The target is the DNA/RNA-binding protein Alba from a Candidatus Bathyarchaeota archaeon: MAESQAGEKPIEKPRPPIPPNTILIGKKPLMSYATAVMMHFHSGAKELTIKARGRAISRAVDVVEVVRRRFFAGKIDVKNVAIGTETVGGGEDVRNVSTIEIQLELKE

The starting nanobody, numbered sequentially along its chain: QVQLVESGGGLVRTGGSLRLSCAASGSTNKLYIFKWYRQAPGLQREWIATIFGKRIRLYASSVEGRFTGSRENEETVYLYLNNLEPEDTAVYYCEVFDLLEEREYWGQGTQVTVSS

This is the structural model for those sequences.
């Protein structure tokens, strides 16, 4: 979930639940997300989707590469990478933001 | 904070088998990634296996099919070395990465010697 909220600003609507087998990359430290990825696979899962938008896209790629190279010795598949656009914001402050979805799957 | 004890090394003939163990202690959190490495005299340390959670068992191609990792519990793993050859002679090291503390720890190593 979001790392922090703006201090004096009104609280926005709660975000929708994260789908199963999905991690949304935000503003937390890189290793916080890498740990979440590893916890997901620790539980016995075979696949995972990493999602990010805007500036978090670079961090999402970094998370995937740290996990793949440091913890899996290159033995996890990047099954699919999808890019797109999402409309965000509310009221008069609507804008388009780039998105990425990276699908990981355990080999063997 | 985490202490590692490797054991199970020794002298064995070509074609023989050994079981190495790595036991981690001293941490209150037990989300460990276990890795095995080996180092023969004069060579670089070589990654040979990774053991994590219920399903993750990864092996270097040099040992795949002959070495098998297993997890007894959150703190202890084994590496079964089968069909050993003289080229497998090395000091075998266990490394643990504690995911929650983001720290790695190394054992002192256990010698495996494979003779004629």
């Amino acid at each position: 979930m979001a790392e922090s909220q703006a201090g004096e600003k009104p609280i926005e609507k709660p975000r929708p639940p994260i789908p199963p087998n999905t991690i949304l990359i935000g503003k937390k430290p890189l290793m916080s997300y890498a740990t979440a990825v590893m916890m997901h696979f620790h539980s016995g899962a075979k696949e995972l989707t990493i999602k990010a938008r805007g500036r978090a896209i670079s961090r999402a790629v970094d998370v995937v590469e740290v996990v793949r190279r440091r913890f899996f010795a290159g033995k996890i598949d990047v099954k699919n990478v999808a890019i797109g656009t999402e409309t965000v914001g509310g009221g008069e402050d609507v804008r388009n933001v780039s998105t990425i979805e990276i699908q990981l799957e355990l080999k063997e | 904070q985490v202490q590692l004890v490797e054991s199970g090394g020794g002298l064995v003939r070509t074609g023989g088998s050994l079981r190495l163990s790595c036991a981690a202690s001293g941490s209150t959190n037990k989300l460990y990634i276990f890795k095995w490495y080996r180092q023969a005299p004069g060579l670089q340390r070589e990654w040979i296996a990774t053991i994590f959670g219920k399903r993750i068992r990864l092996y270097a191609s040099s040992v795949e099919g002959r070495f098998t990792g297993s997890r007894e519990n959150e703190e202890t793993v084994y590496l079964y070395l089968n069909n050993l050859e003289p080229e497998d002679t090395a000091v075998y090291y266990c490394e643990v990465f504690d995911l929650l503390e983001e720290r790695e720890y190394w054992g002192q190593g256990t010698q495996v010697t494979v003779s004629s």

All structures and changes in binding here come from computation, not measurement.

The first mutant carries L99R in the binder's CDR3, where leucine rests against the target's T35, M38 and F71. What L99R does, basically, is sharply reduce predicted binding. No reliable pose emerges, probably because this largely nonpolar patch cannot compensate for burying a charge. The starting design remains the template, the best so far on which each mutant is built.

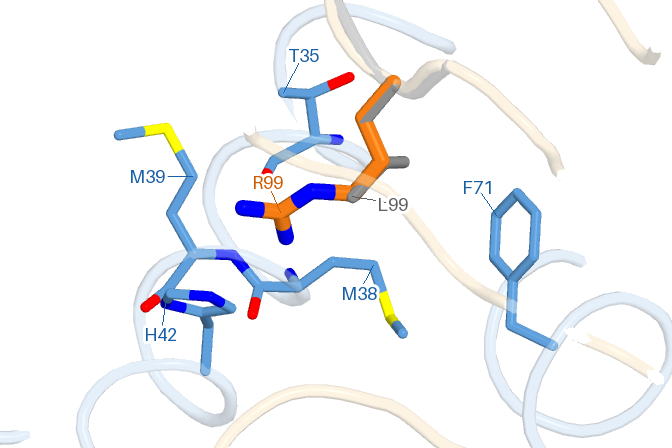
L99R overlaid on the template's pose, with the old side chain gray, the new one orange, and target residues T35, M38, M39, H42 and F71 blue. Dashes in these pictures mark polar contacts in a single prediction; the text follows the consensus of the predictions, so the two can differ.

L31K changes a CDR1 leucine that touches the target's M39 and H42. The predicted effect is strongly unfavorable. The binder can no longer be placed with confidence, and lysine's charge is likely a poor fit beside methionine. Leucine stays.

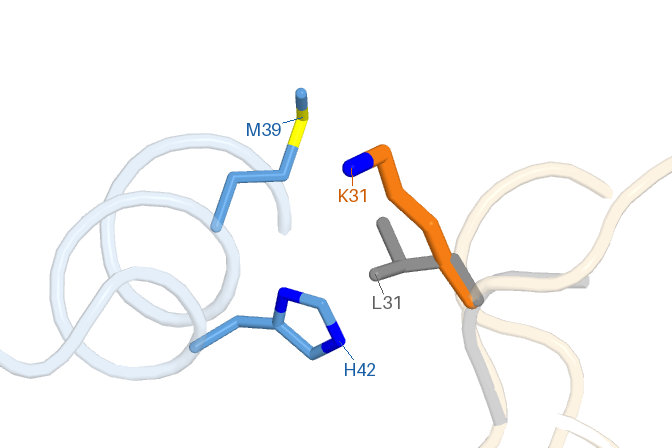
L31K overlaid on the template's pose, near target M39 and H42.

F97E replaces a CDR3 ring lying against the target's M31, R70 and F71. When you put F97E into the binder, predicted affinity falls steeply, so F97 stays. The pose becomes uncertain. Glutamate could in principle pair with R70, but apparently that cannot replace the ring's broad nonpolar contact.

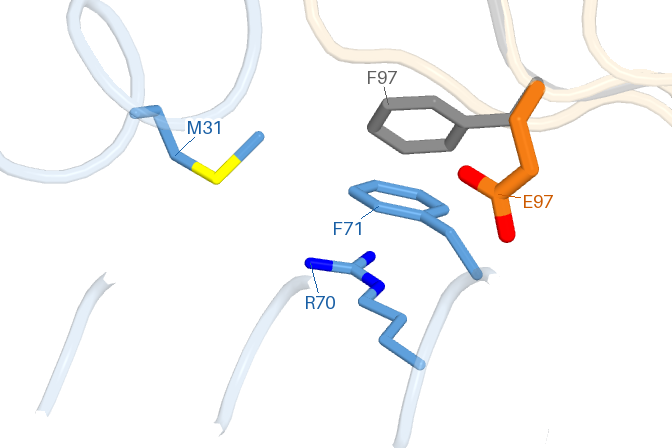
F97E overlaid on the template's pose, near target M31, R70 and F71.

I56A shortens a CDR2 side chain that meets the target's F41 and F72. This substitution should make binding weaker, and it is dropped. There is no dependable pose to inspect, but alanine is probably too short to reach both rings.

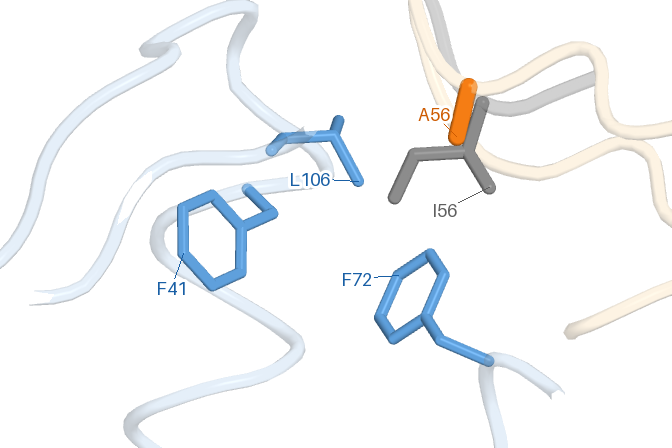
I56A beside target F41, F72 and L106.

E102H alters a CDR3 glutamate that leans on the target's M31. The calculations indicate that it favors complex formation, and this mutant becomes the template. Histidine keeps the M31 contact and hydrogen-bonds to target T35. Elsewhere, binder E95 gains a salt bridge to target R70, although binder K35 also comes near that like charge. The new polar partnerships plausibly outweigh the repulsion.

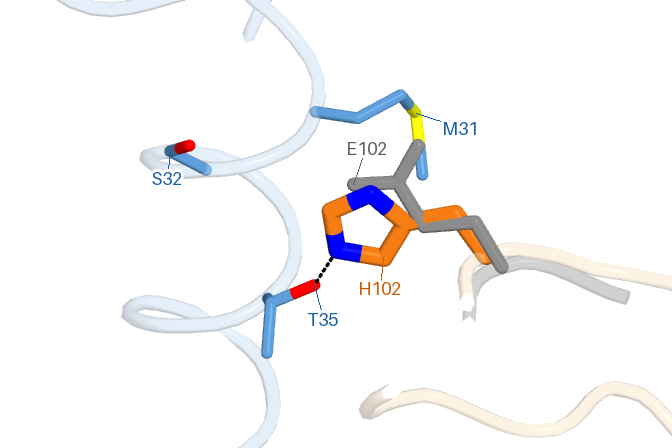
E102H beside target M31, S32 and T35.

I56Y puts an aromatic ring in place of the isoleucine touching target F41 and F72. When it is introduced into the template, modelled binding is greatly weakened. Tyrosine contacts target L106 instead of either phenylalanine, and the binder's framework W47 loses target K75. The ring seems too bulky for the original site, so I56 stays.

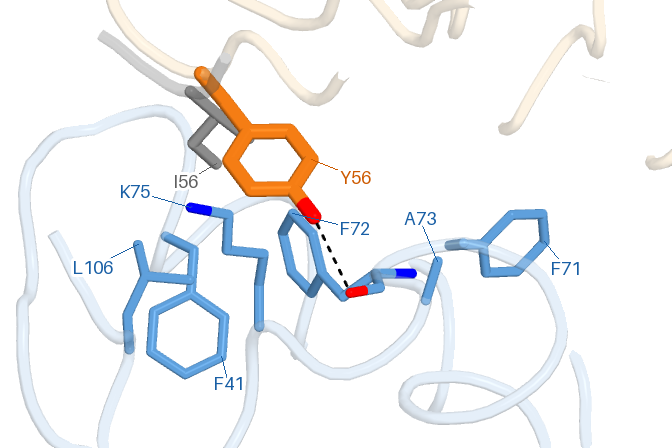
I56Y among target F41, F71, F72, A73, K75 and L106.

T50L changes a CDR2 threonine that only grazes the target's F71. What it does is boost predicted binding, and it joins E102H in the template. Leucine reaches target F72, suggesting that a longer, nonpolar side chain fills space that threonine leaves empty.

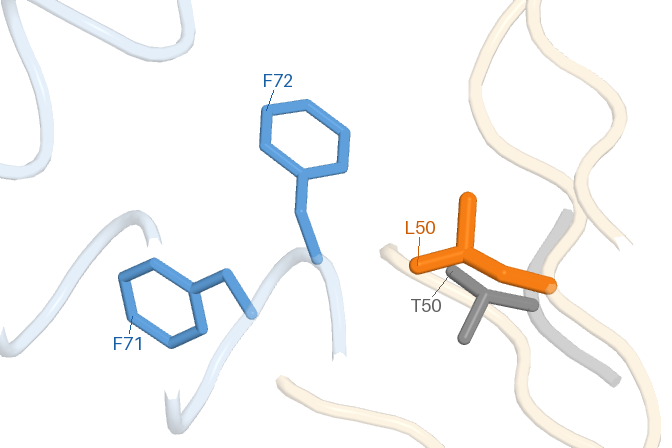
T50L beside target F71 and F72.

I33M replaces a CDR1 isoleucine in contact with the target's M38 and F71. The prediction is favorable, and the substitution is carried forward. Methionine keeps F71 and trades M38 for F72. Binder F52 also gains contact with F72, while binder L58 loses it. A flexible, unbranched chain may let these neighbors settle better around the target's ring.

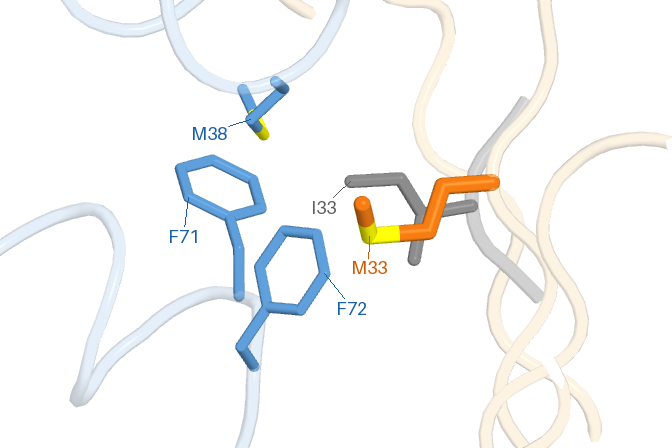
I33M beside target M38, F71 and F72.

F52L changes the CDR2 phenylalanine that now touches target M38, H42 and F72. When you put it into the binder, computed affinity drops sharply. No convincing pose is found. Leucine is still hydrophobic, so the ring's size and flat face probably matter, and the template keeps F52.

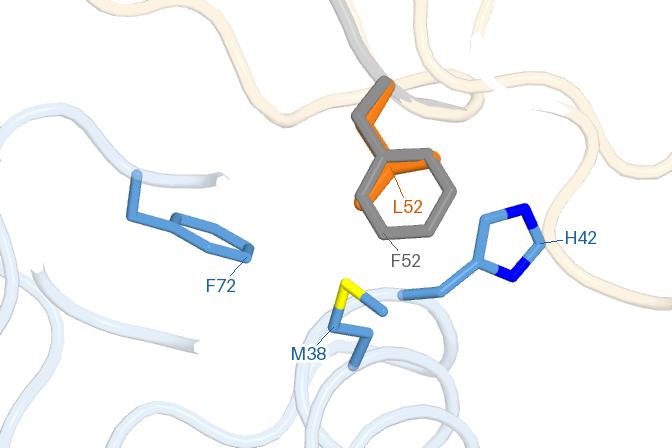
F52L overlaid on the template's pose, near target M38, H42 and F72.

L99I moves the branch point of the CDR3 leucine, which now lies against target T35, M38 and M39. Binding should be about the same, and L99 stays. Isoleucine retains T35 and M38, and its backbone hydrogen-bonds to T35, but the M39 contact goes. Binder K35 gains packing against target F71, while binder I56 loses target F72. These gains and losses may cancel.

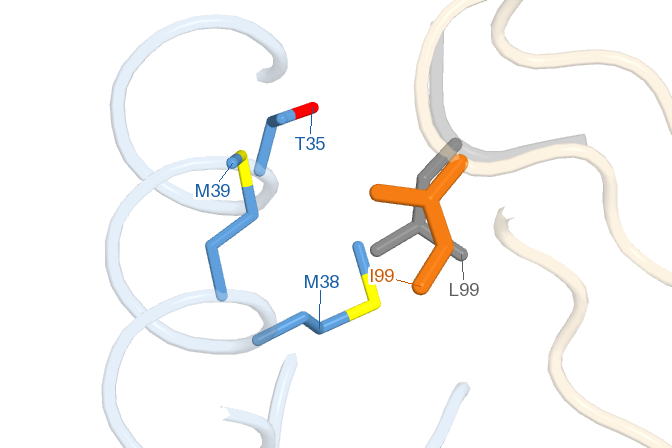
L99I beside target T35, M38 and M39.

L31M gives CDR1 a methionine where leucine meets the target's M39 and H42. The calculations indicate a roughly neutral effect, so the template is unchanged. Both contacts persist, and binder R55 adds a hydrogen bond to the backbone of target S43 without evident benefit. Similar size and hydrophobicity probably let methionine stand in for leucine.

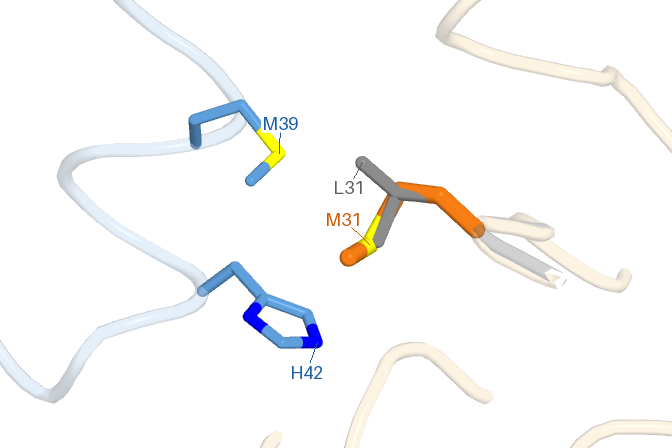
L31M beside target M39 and H42.

I56M replaces the CDR2 isoleucine, now nestled against target F41, F72 and L106. When it enters the template, predicted binding is weakened, so it is not kept. Methionine touches both rings but not L106. Isoleucine's stiffer, branched shape may fit this spot more closely.

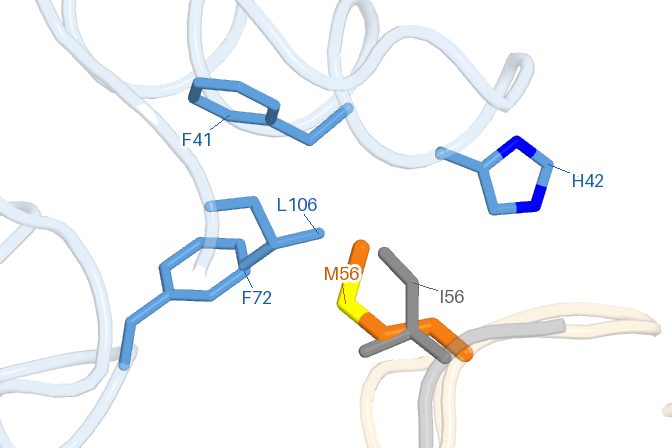
I56M beside target F41, H42, F72 and L106.

L50W enlarges the CDR2 residue that rests on target F72. Its effect is to cut predicted binding severely, and L50 stays. The mutant has no trustworthy pose, most likely because tryptophan's double ring needs more room than the site offers.

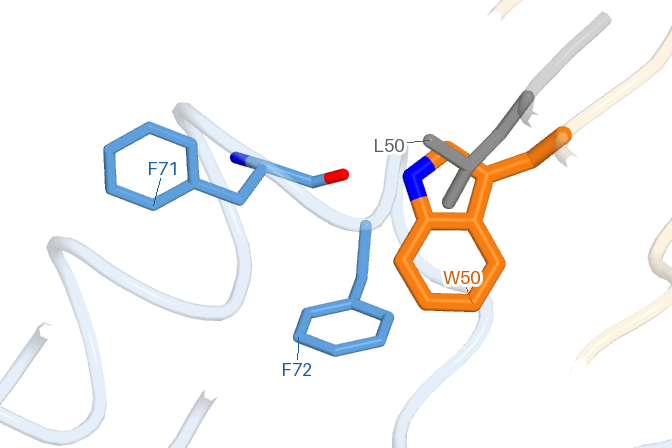
L50W beside target F71 and F72.

L58F changes a CDR2 leucine lying along the target's K75. The prediction shows essentially no effect, and L58 stays. Phenylalanine keeps K75 and adds target L106 and K107, but binder Y59 loses its backbone hydrogen bond to K75. The extra packing may simply offset that loss.

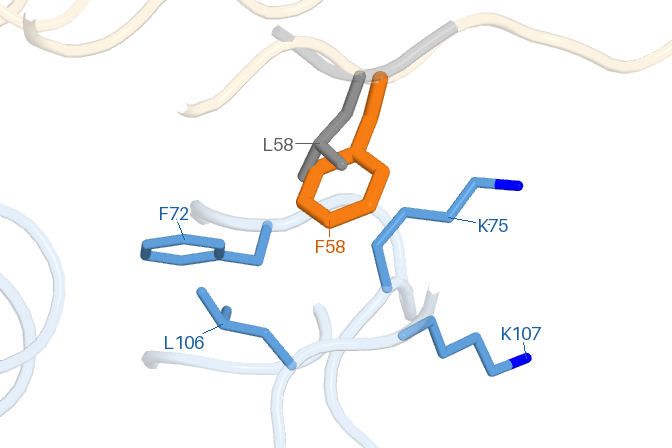
L58F beside target F72, K75, L106 and K107.

L31F places a ring where the CDR1 leucine contacts target M39 and H42. When you put it into the binder, predicted affinity falls, so L31 stays. Both local contacts survive, but binder F52 loses target F72, binder L58 gains it, and binder K35 and L99 pick up packing against target F71. The ring may shift the binder's seating, though the contacts alone do not explain the decline.

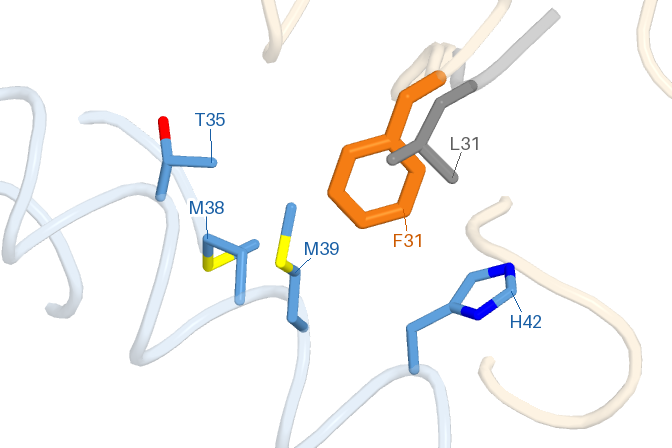
L31F beside target T35, M38, M39 and H42.

L50V shortens the CDR2 leucine that touches target F72. This should make binding much weaker, and it is set aside. Like the original threonine, valine only brushes target F71, and binder K35 loses a hydrogen bond to that residue's backbone. Nonpolar character is apparently not enough without leucine's reach.

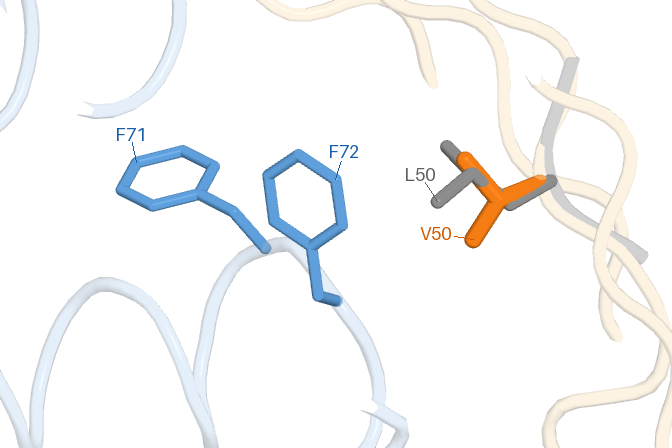
L50V beside target F71 and F72.

H102T replaces the CDR3 histidine that contacts target M31 and hydrogen-bonds to target T35. When it is introduced, modelled binding is left essentially unchanged, and H102 stays. Threonine hardly reaches T35, and binder I56 loses target F72. The contacts do not explain this tolerance. It hints that E102H may help more by removing glutamate's charge than by adding a hydrogen bond.

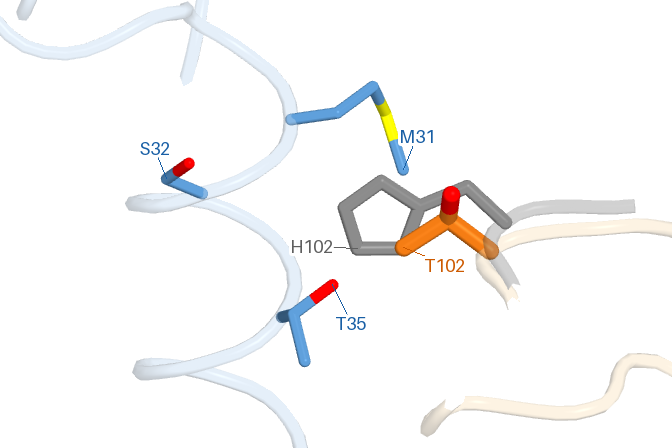
H102T beside target M31, S32 and T35.

The best design carries I33M, T50L and E102H, has a confidently modelled interface, and is predicted to bind far better than the start: QVQLVESGGGLVRTGGSLRLSCAASGSTNKLYMFKWYRQAPGLQREWIALIFGKRIRLYASSVEGRFTGSRENEETVYLYLNNLEPEDTAVYYCEVFDLLEHREYWGQGTQVTVSS

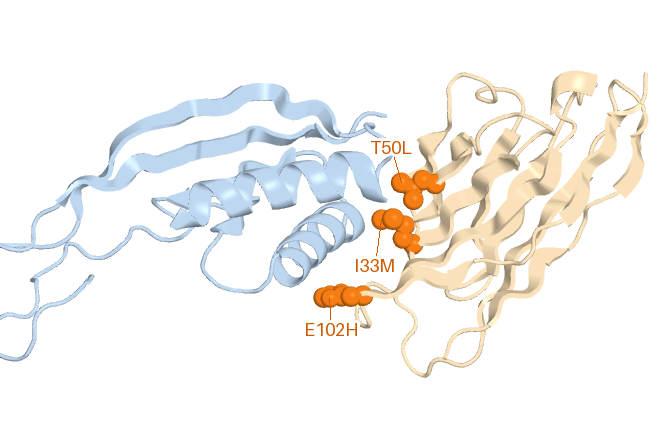
The final complex, with the target pale blue, the binder pale orange, and the side chains changed by I33M, T50L and E102H as orange spheres.

For this target, the predictions favor closely fitted nonpolar side chains over Alba's helical surface from M31 to H42 and its F71 and F72 rings. Around those rings, the binder does best with methionine at 33, leucine at 50, phenylalanine at 52 and isoleucine at 56. Along the helix, it favors phenylalanine at 97, leucine or methionine at 31, and leucine or isoleucine at 99. Binder W47 and either leucine or phenylalanine at 58 cover the target loop around K75.

Polar contacts complete the modelled interface. Binder E95 and E104 form salt bridges with target R70, binder K35 hydrogen-bonds to the backbone of target R70 and F71, and the backbone of binder Y59 bonds to target K75, though none of these binder residues is itself varied. At 102, histidine or threonine is preferred to glutamate.

The predictions argue against charges like those tried at binder positions 31, 97 and 99, against aromatic bulk at 31, 50 and 56, and against shrinking the side chains at 50, 52 and 56. At 56 even methionine falls short, so match shape as well as hydrophobicity.